The target is Mediator of RNA polymerase II transcription subunit 31 from leotiomyceta, possibly a single domain of it.

Target sequence: MATEAADVKMDSPPAIPDDEPKYGGYSRFEIELEFVQSLANPFYLNHLASQKLLSQPAFIAYLAYLQYWSTPPYLKYLTYPGPTLKHLELLQTERFRTEIMSPDLVQALVEGGMKAAVDWHRE

Starting nanobody, numbered sequentially along the chain: QVQLAESGGGLVQPGGSLRLSCSASGGKFVIMQMGWYRQAPGKQRELVASIFAFPGGITNYADSVKGRFTISRDNVEKRVYLEMNNLKPEDTAVYYCNAFIRREVYWGQGTQVTVSS

Modelled complex:
């Protein structure tokens, strides 16, 4: 049965493709890059929690799989590697997955990201 | 800009079935995380079901609808569906399609589902 069988059973990162669309005209590499970068957004993390995805074992395993973005050659494709990888690492803990429902934690992450951006532009 | 349009609501007797559809335009549908929410009069909007775009087919359901409702998506037609079976009066609500992509959340206008004798 074709229940999107091409998904999370993958044990290795995608090849870095140039033109091999597989999902609505996009390669696995392109889709995973778009998704992992969305994790930089604290409001998106809160949204995932509100959808009860952060308690699903398959989704948690997928988040662990995505840590390959922290290593070359994948790392260089991230636009905001600091926030993206920080949040991805935090998502590996049950405490963070539970607590990101909290508006106070969302706000703290938003403020931390703004400080990092300001520091980048100051010297 | 993403736009969502729901259809398929209506009046149905208890035990009946409805199929809601939501069309999406104006974005990369394949990366949208999609869901259905509902809001009954005087109550807060609640999650009914969600379906993750990739890795394809991860779904979640509210406990009150498990086994009765099925969410699915069609990436070619850019639609998400909610099959609602064995409907009960407590399922009466406005049902909203929802999409999340990157930093933005989008909502449809809603479609009324009424379950009564």
């Amino acid at each position: 049965m074709a229940t999107e069988a091409a998904d999370v059973k993958m044990d290795s990162p995608p090849a870095i493709p140039d033109d091999e669309p597989k999902y609505g005209g996009y390669s696995r590499f392109e889709i995973e890059l778009e998704f992992v970068q969305s994790l930089a957004n604290p409001f998106y993390l809160n949204h995932l929690a509100s959808q009860k995805l952060l308690s699903q074992p398959a989704f948690i395993a997928y988040l662990a799989y995505l840590q390959y973005w922290s290593t070359p050659p994948y790392l260089k494709y991230l636009t905001y590697p600091g926030p993206t990888l920080k949040h991805l690492e935090l998502l590996q803990t049950e405490r963070f997955r539970t607590e990101i429902m909290s508006p106070d934690l969302v706000q703290a992450l938003v403020e931390g990201g703004m400080k990092a951006a300001v520091d980048w532009h100051r010297e | 800009q993403v736009q969502l349009a729901e259809s398929g609501g209506g009046l149905v007797q208890p035990g009946g079935s409805l199929r809601l559809s939501c069309s999406a335009s104006g974005g990369k549908f394949v990366i949208m995380q999609m869901g259905w929410y509902r809001q009954a009069p005087g109550k807060q909007r609640e999650l009914v079901a969600s379906i993750f775009a990739f890795p394809g087919g991860i779904t979640n359901y509210a406990d009150s609808v498990k086994g009765r409702f099925t969410i699915s998506r069609d990436n070619v037609e850019k639609r998400v569906y909610l099959e609602m079976n064995n409907l009960k009066p407590e399922d009466t609500a406005v049902y909203y399609c929802n999409a999340f992509i990157r930093r933005e959340v989008y909502w449809g206008q809603g479609t009324q589902v009424t379950v009564s004798s």

All structures and effects on binding described here are inferred by computation, not observed in experiments.

The first variant makes the swap F100W in CDR3 of the starting nanobody, which has no reliable pose from which to read contacts. The swap is predicted to neither help nor hurt binding. The larger ring leaves the pose just as uncertain, and the starting sequence remains the working design.

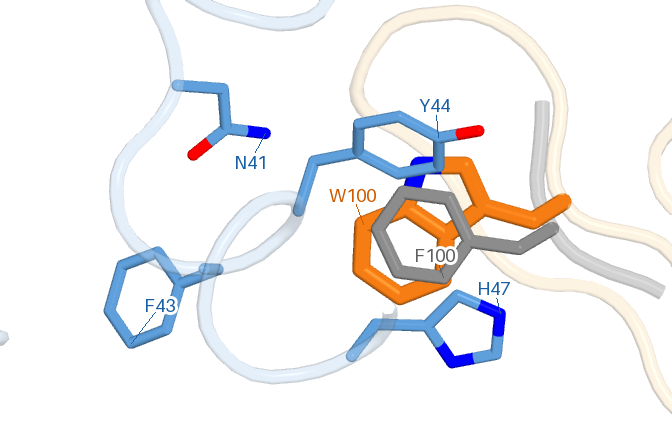
F100W near target N41, F43, Y44 and H47, with the old side chain gray, the new one orange and the target blue. Only one of the repeated predictions is pictured each time, with dashes for its possible hydrogen bonds; the text counts only contacts that most of the models share.

The next variant combines Q33Y in CDR1, F52V and F54R in CDR2, and N98H in CDR3, none with known contacts. Its predicted binding seems weaker than the working design's. It still has no dependable pose to explain the result, and the swaps are dropped.

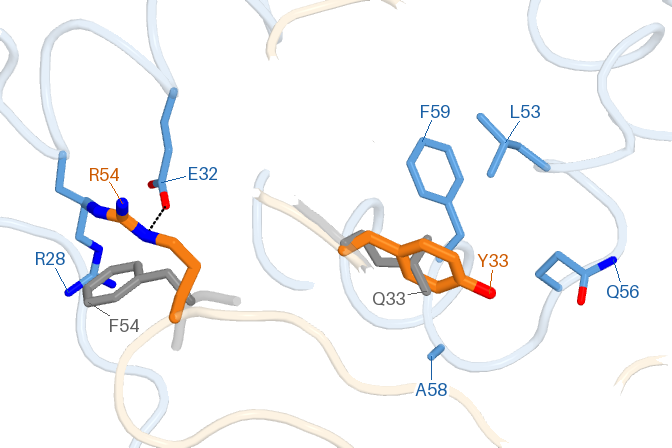
F54R and Q33Y near target R28, E32, L53 and F59, with the old binder laid onto the new pose.

F52V returns with I58W in CDR2 and R102K and R103L in CDR3, again from an unsettled pose. The predicted interface is likely worse than the working design's. No clear placement emerges, so no single swap can be blamed, and none is kept.

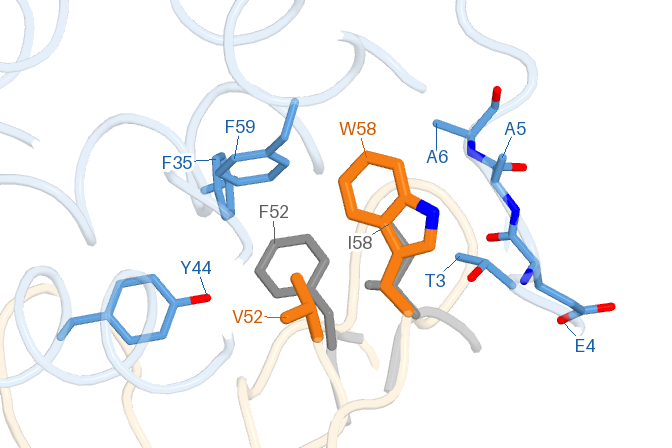
I58W and F52V near target F35, Y44 and F59, with the old binder laid onto the new pose.

F100L replaces the CDR3 ring, still without defined contacts, with a smaller aliphatic side chain. This is predicted to help binding. The nanobody now takes a credible pose, with L100 against target Y44, H47 and L48. Leucine may fit a patch of helix that phenylalanine and tryptophan are too bulky for. F100L enters the working design.

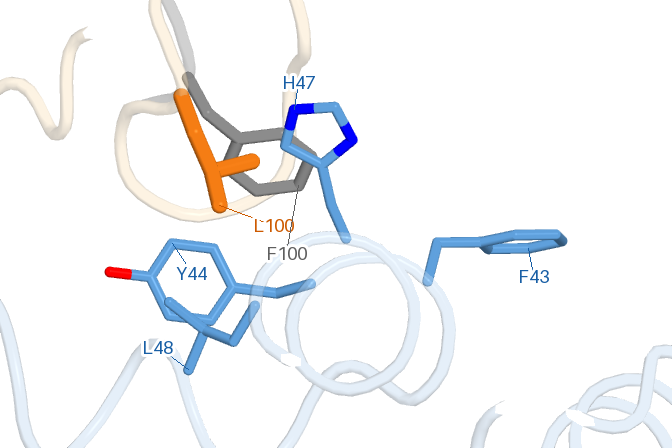
F100L beside target F43, Y44, H47 and L48.

L100I exchanges the leucine resting on target Y44, H47 and L48 for its isomer. Modelled binding seems weaker than for the working design. The pose becomes uncertain again. Isoleucine is equally hydrophobic but branches closer to the backbone, so shape probably matters here, and L100 stays.

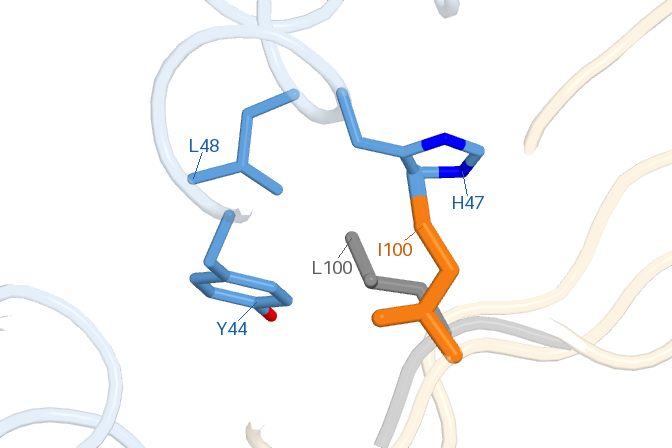
L100I beside target Y44, H47 and L48.

K28L removes a CDR1 lysine that lies against target Y26 and forms a salt bridge with target E34. The computed interface is likely far worse than the working design's. The binder no longer settles in a clear position. Leucine cannot pair with a carboxylate, which suggests that the charge helps anchor the loop at this stage. K28 is retained.

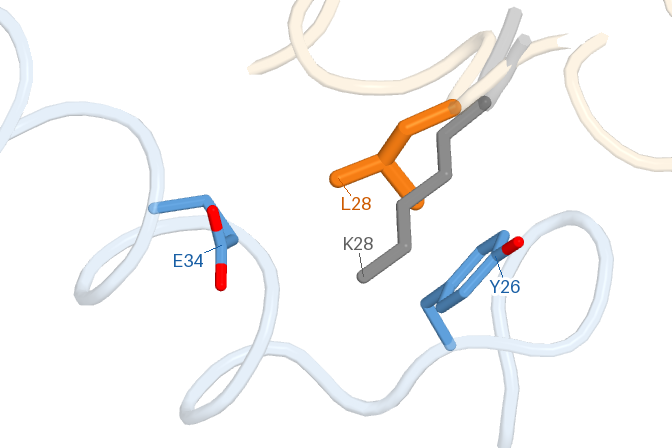
K28L beside target Y26 and E34.

I31F changes a CDR1 residue that touches the target's I31 and E34. The swap is expected to help binding. Binder F31 keeps both neighbours and also reaches target Y26 and E30. Its broad ring probably covers more of this surface, including the nonpolar stems of the glutamates. I31F is carried forward.

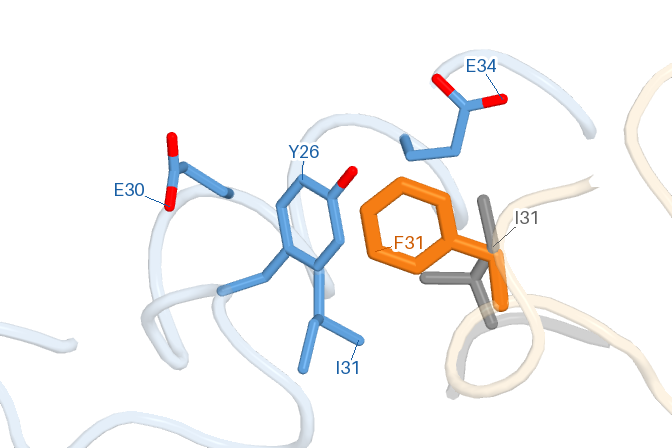
Binder I31F beside target Y26, E30, I31 and E34.

V105L lengthens a CDR3 side chain in contact with target H47. Predicted binding seems level with the working design. Leucine meets the same histidine and nothing new, while binder N98 loses a hydrogen bond to target Q51. The extra carbon appears to offer little, and the swap is not adopted.

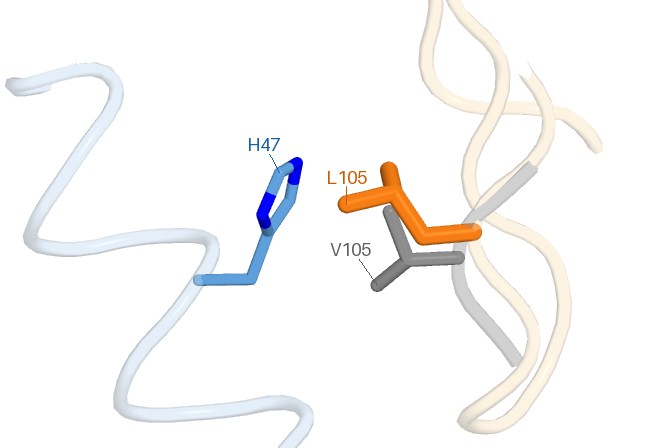
V105L beside target H47.

Another variant combines M32A in CDR1, A53P in CDR2, and R103M and V105E in CDR3. Binder M32 and A53 have no consistent contacts, R103 touches target N41, and V105 touches target H47. The modelled interface is likely better than the working design's.

The pose shifts, putting P53 against target I31 and M103 against target F43 and Y44, while A32 and E105 make no lasting contact. Binder Q33 moves its hydrogen bond from target Y44 to H47, and binder F52 and F54 reach target L48 and Y62, respectively. Binder K28 leaves target Y26, and binder L47 leaves target K52. Methionine plausibly suits the aromatic pair and proline may stiffen CDR2, but their effects cannot be separated. All four swaps join the working design.

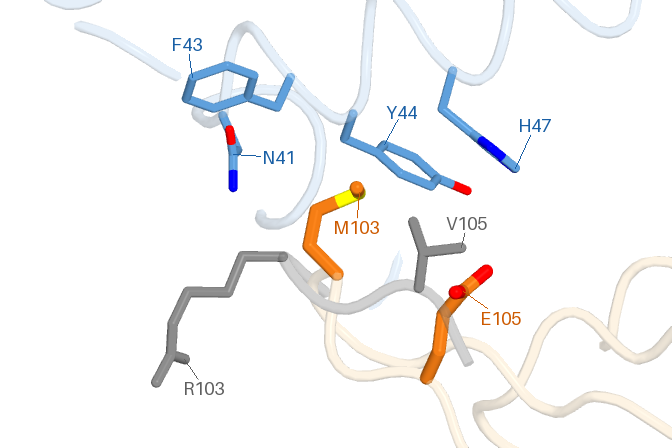
R103M and V105E near target N41, F43, Y44 and H47.

P53V replaces the CDR2 proline that sits on target I31. It is predicted to hurt binding severely. Valine still touches that residue, but the pose moves. Binder F31 loses target I31 and E34, and binder P55 loses target Y23. New contacts, including binder A32 with target F35, apparently do not compensate. Proline's value probably lies in shaping the loop, and it stays.

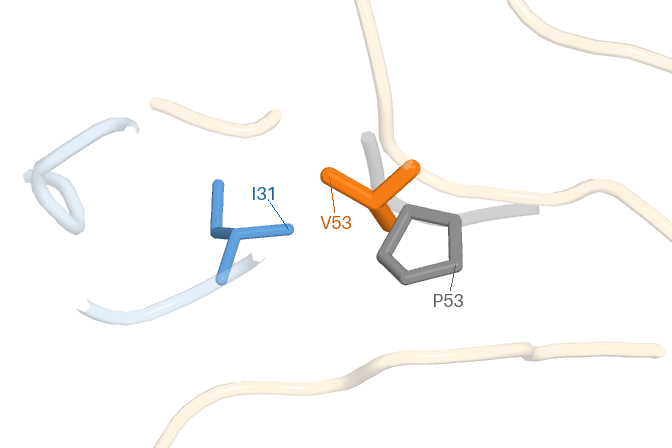
P53V beside target I31.

S50Y enlarges a CDR2 serine that only grazes target Q51. Computed binding seems much weaker than for the working design. The tyrosine lies against target Q51 and L53 and hydrogen-bonds to the Q51 backbone. However, binder L47, P53 and N60 lose their packing with target Q51, I31 and L53, respectively. The ring seems to gain its contacts by crowding out others, so S50 remains.

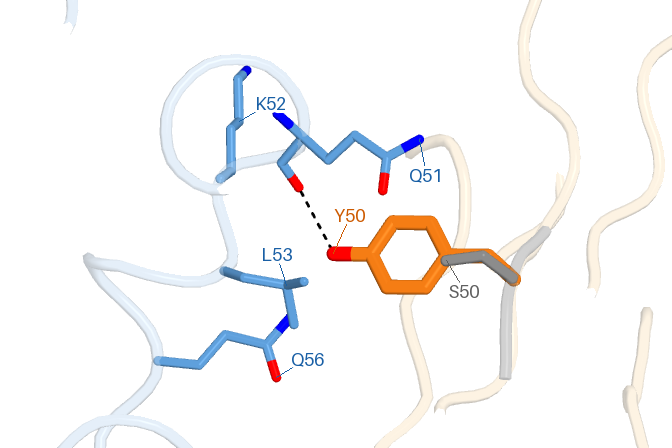
S50Y beside target Q51, K52, L53 and Q56.

F54I alters a CDR2 residue lying against target F35 and Y62. This is likely to give a better predicted interface than the working design has. Isoleucine keeps both partners. Binder S50 gains a hydrogen bond to target Q51, Q33 rests on target H47, and P55 reaches target I31, although binder F52 loses target F35 and F59 and P53 loses target I31. The smaller side chain may let the loop seat more comfortably. F54I is kept.

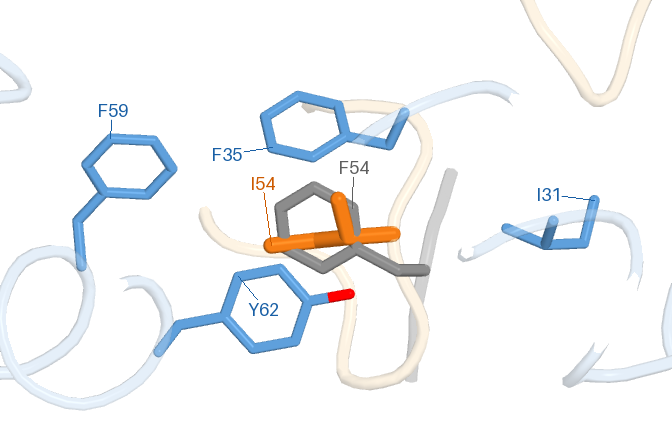
F54I beside target I31, F35, F59 and Y62.

The next variant combines F31L, I54F, P55S and M103G. Beforehand, binder F31 touches target Y26, I31 and E34, and I54 touches target F35 and Y62. P55 nestles among target M10, Y23, R28, I31 and E32, and M103 covers target F43, Y44 and H47. Together the swaps are predicted to hurt binding greatly.

Binder L31 and F54 keep the same partners, but S55 only brushes target V8 and G103 only brushes target N41. Binder S50 also loses its hydrogen bond to target Q51. Stripping two nonpolar patches is a plausible cause, though the variant also reverses the favorable F54I and isolates no swap. The working design is unchanged.

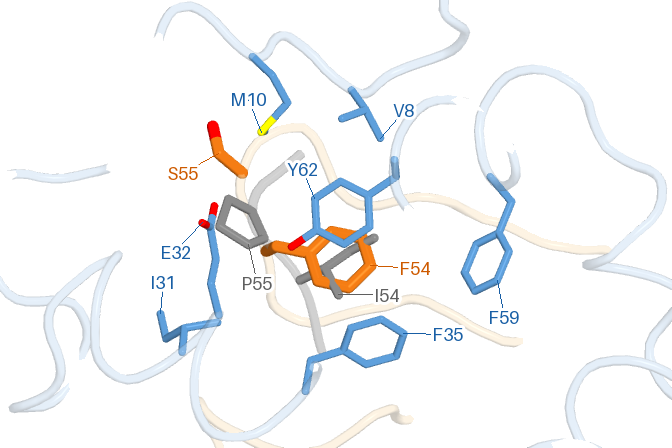
P55S and I54F near target V8, M10, I31, E32, F35 and Y62.

R102N removes a CDR3 arginine that forms a salt bridge with target E34. Predicted binding seems weaker than for the working design. Asparagine finds no stable partner, and the only gain is binder I58 touching target Y62. It probably lacks both the reach and the charge to engage the glutamate, so R102 stays.

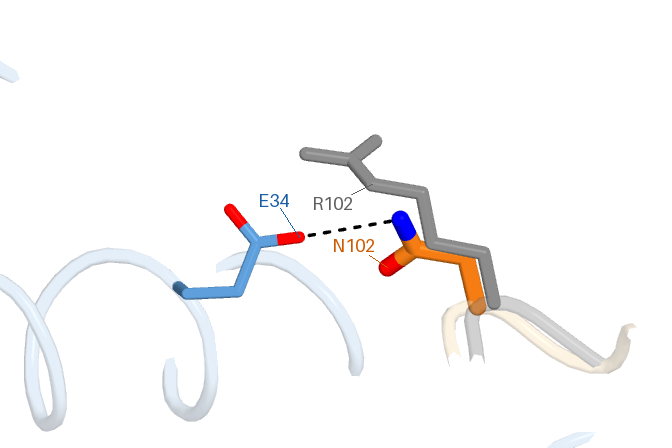
R102N near target E34.

F52L changes a CDR2 ring that contacts target L48 and L53. The computed interface is likely better than the working design's. Binder L52 sits against target L53 and F59. Binder P53 reaches target F35, I58 reaches target A58, and Q33 regains its hydrogen bond to target Y44, while some packing on target M10 and H47 is lost. Trimming the ring may let the rest of CDR2 lie closer to the helices. F52L is carried forward.

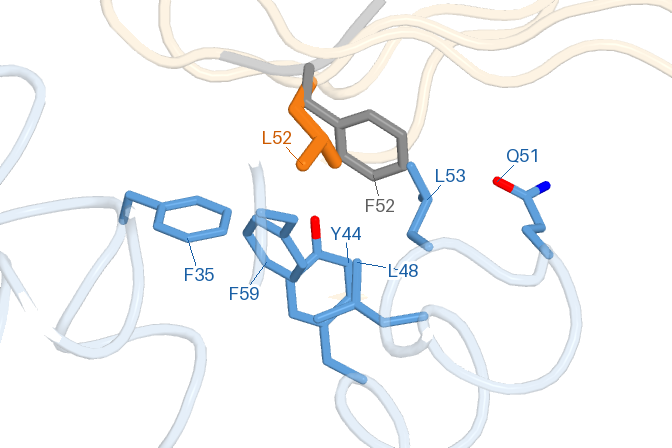
F52L among target F35, Y44, L48, Q51, L53 and F59.

S50D puts a charge on the CDR2 position that hydrogen-bonds to target Q51. It is expected to neither help nor hurt binding. Aspartate also bonds to Q51, while binder Q33 loses its bond to target H47. A short polar side chain seems sufficient, with no evident benefit from the charge. The working design keeps serine.

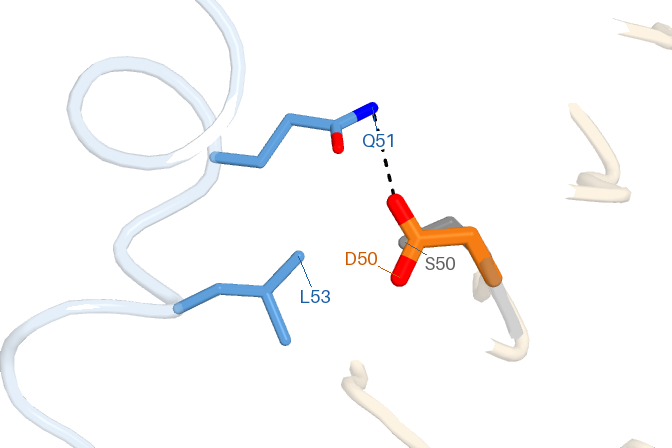
S50D beside target Q51 and L53.

F31P replaces the CDR1 ring that covers target Y26, I31 and E34. Modelled binding seems far weaker than for the working design. Proline keeps target Y26 and E34 but misses target I31. Binder P55 also loses target R28 and E32, and framework N75 loses target Y23. A short side chain with a constrained backbone probably unsettles this whole edge of the interface. F31 is retained.

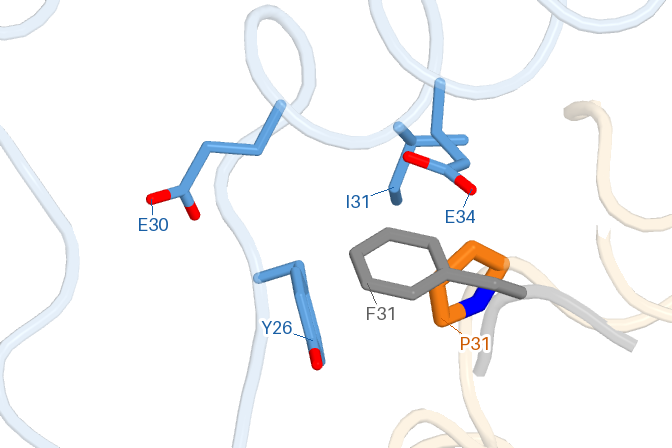
F31P beside target Y26, E30, I31 and E34.

A further variant combines F31M, S50N, L52Y and R102K. Binder F31 starts against target Y26, I31 and E34, and L52 against target L53 and F59. S50 hydrogen-bonds to target Q51, and R102 pairs with target E34. The predicted interface is likely worse than the working design's.

M31 and N50 preserve the contacts at their positions. Y52 touches target L48 and L53 and bonds to target Q51, but K102 hardly reaches target E34. Binder P53 and I58 lose the packing they gained with F52L. The missing salt bridge and the return of a ring at 52 could both contribute, though neither is tested alone here. None of the swaps is kept.

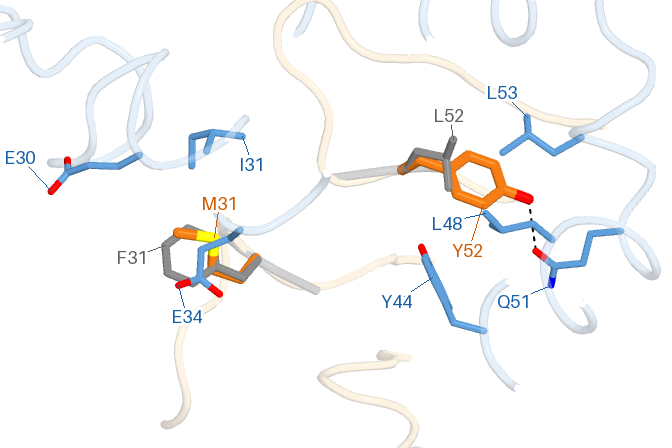
L52Y and F31M near target I31, E34, L48, Q51 and L53.

T59Q changes a CDR2 residue whose backbone hydrogen-bonds to target Q56. The swap is predicted to neither help nor hurt binding. Glutamine keeps the bond, as expected for a contact made by the main chain, and T59 stays.

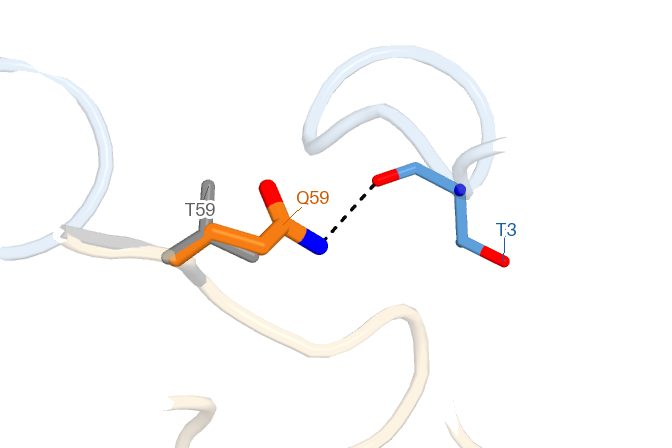
T59Q near target T3.

The best design overall is the working design reached with F52L. It carries I31F, M32A, F52L, A53P, F54I, F100L, R103M and V105E, has a confidently modelled interface, and is predicted to bind far better than the start.

Final sequence: QVQLAESGGGLVQPGGSLRLSCSASGGKFVFAQMGWYRQAPGKQRELVASILPIPGGITNYADSVKGRFTISRDNVEKRVYLEMNNLKPEDTAVYYCNALIRMEEYWGQGTQVTVSS

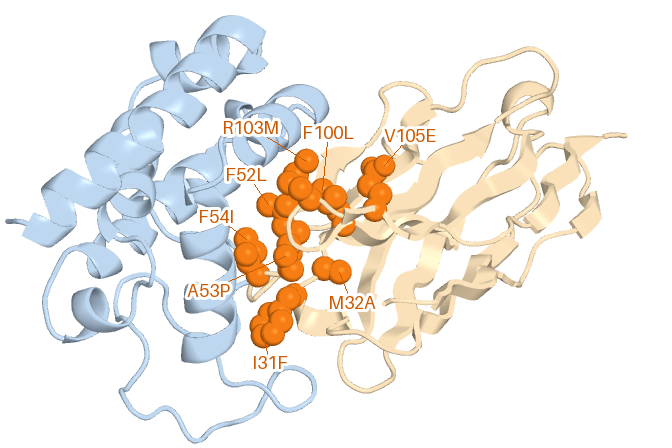
The final complex, with the target pale blue, the binder pale orange and the side chains that differ from the start as orange spheres.

On this target, the predictions favor well-fitted nonpolar side chains across a largely helical face. In CDR3, they favor leucine at 100 against target Y44 and H47, with M103 alongside on target F43 and Y44. In CDR1, they favor phenylalanine at 31, spanning target Y26, I31 and E34. In CDR2, leucine at 52 and isoleucine at 54 do better than phenylalanine against the patch formed by target F35, L53, F59 and Y62. Proline is preferred at 53, and P55 supplies broad contact around target Y23, R28, I31 and E32, although it is never changed alone.

The favored polar contacts centre on target E34 and Q51. Arginine at binder 102 reaches E34, and K28 matters in an earlier pose, though it is not among the final contacts. Target Q51 makes hydrogen bonds with binder Q33, Y37, N60 and a small polar residue at 50, either serine or aspartate. Binder 59 contributes through its backbone and tolerates glutamine.

The predictions argue against aromatic residues or isoleucine at binder 100, tyrosine at 50, proline at 31, valine at 53, and removing the positive charge at 28 or 102.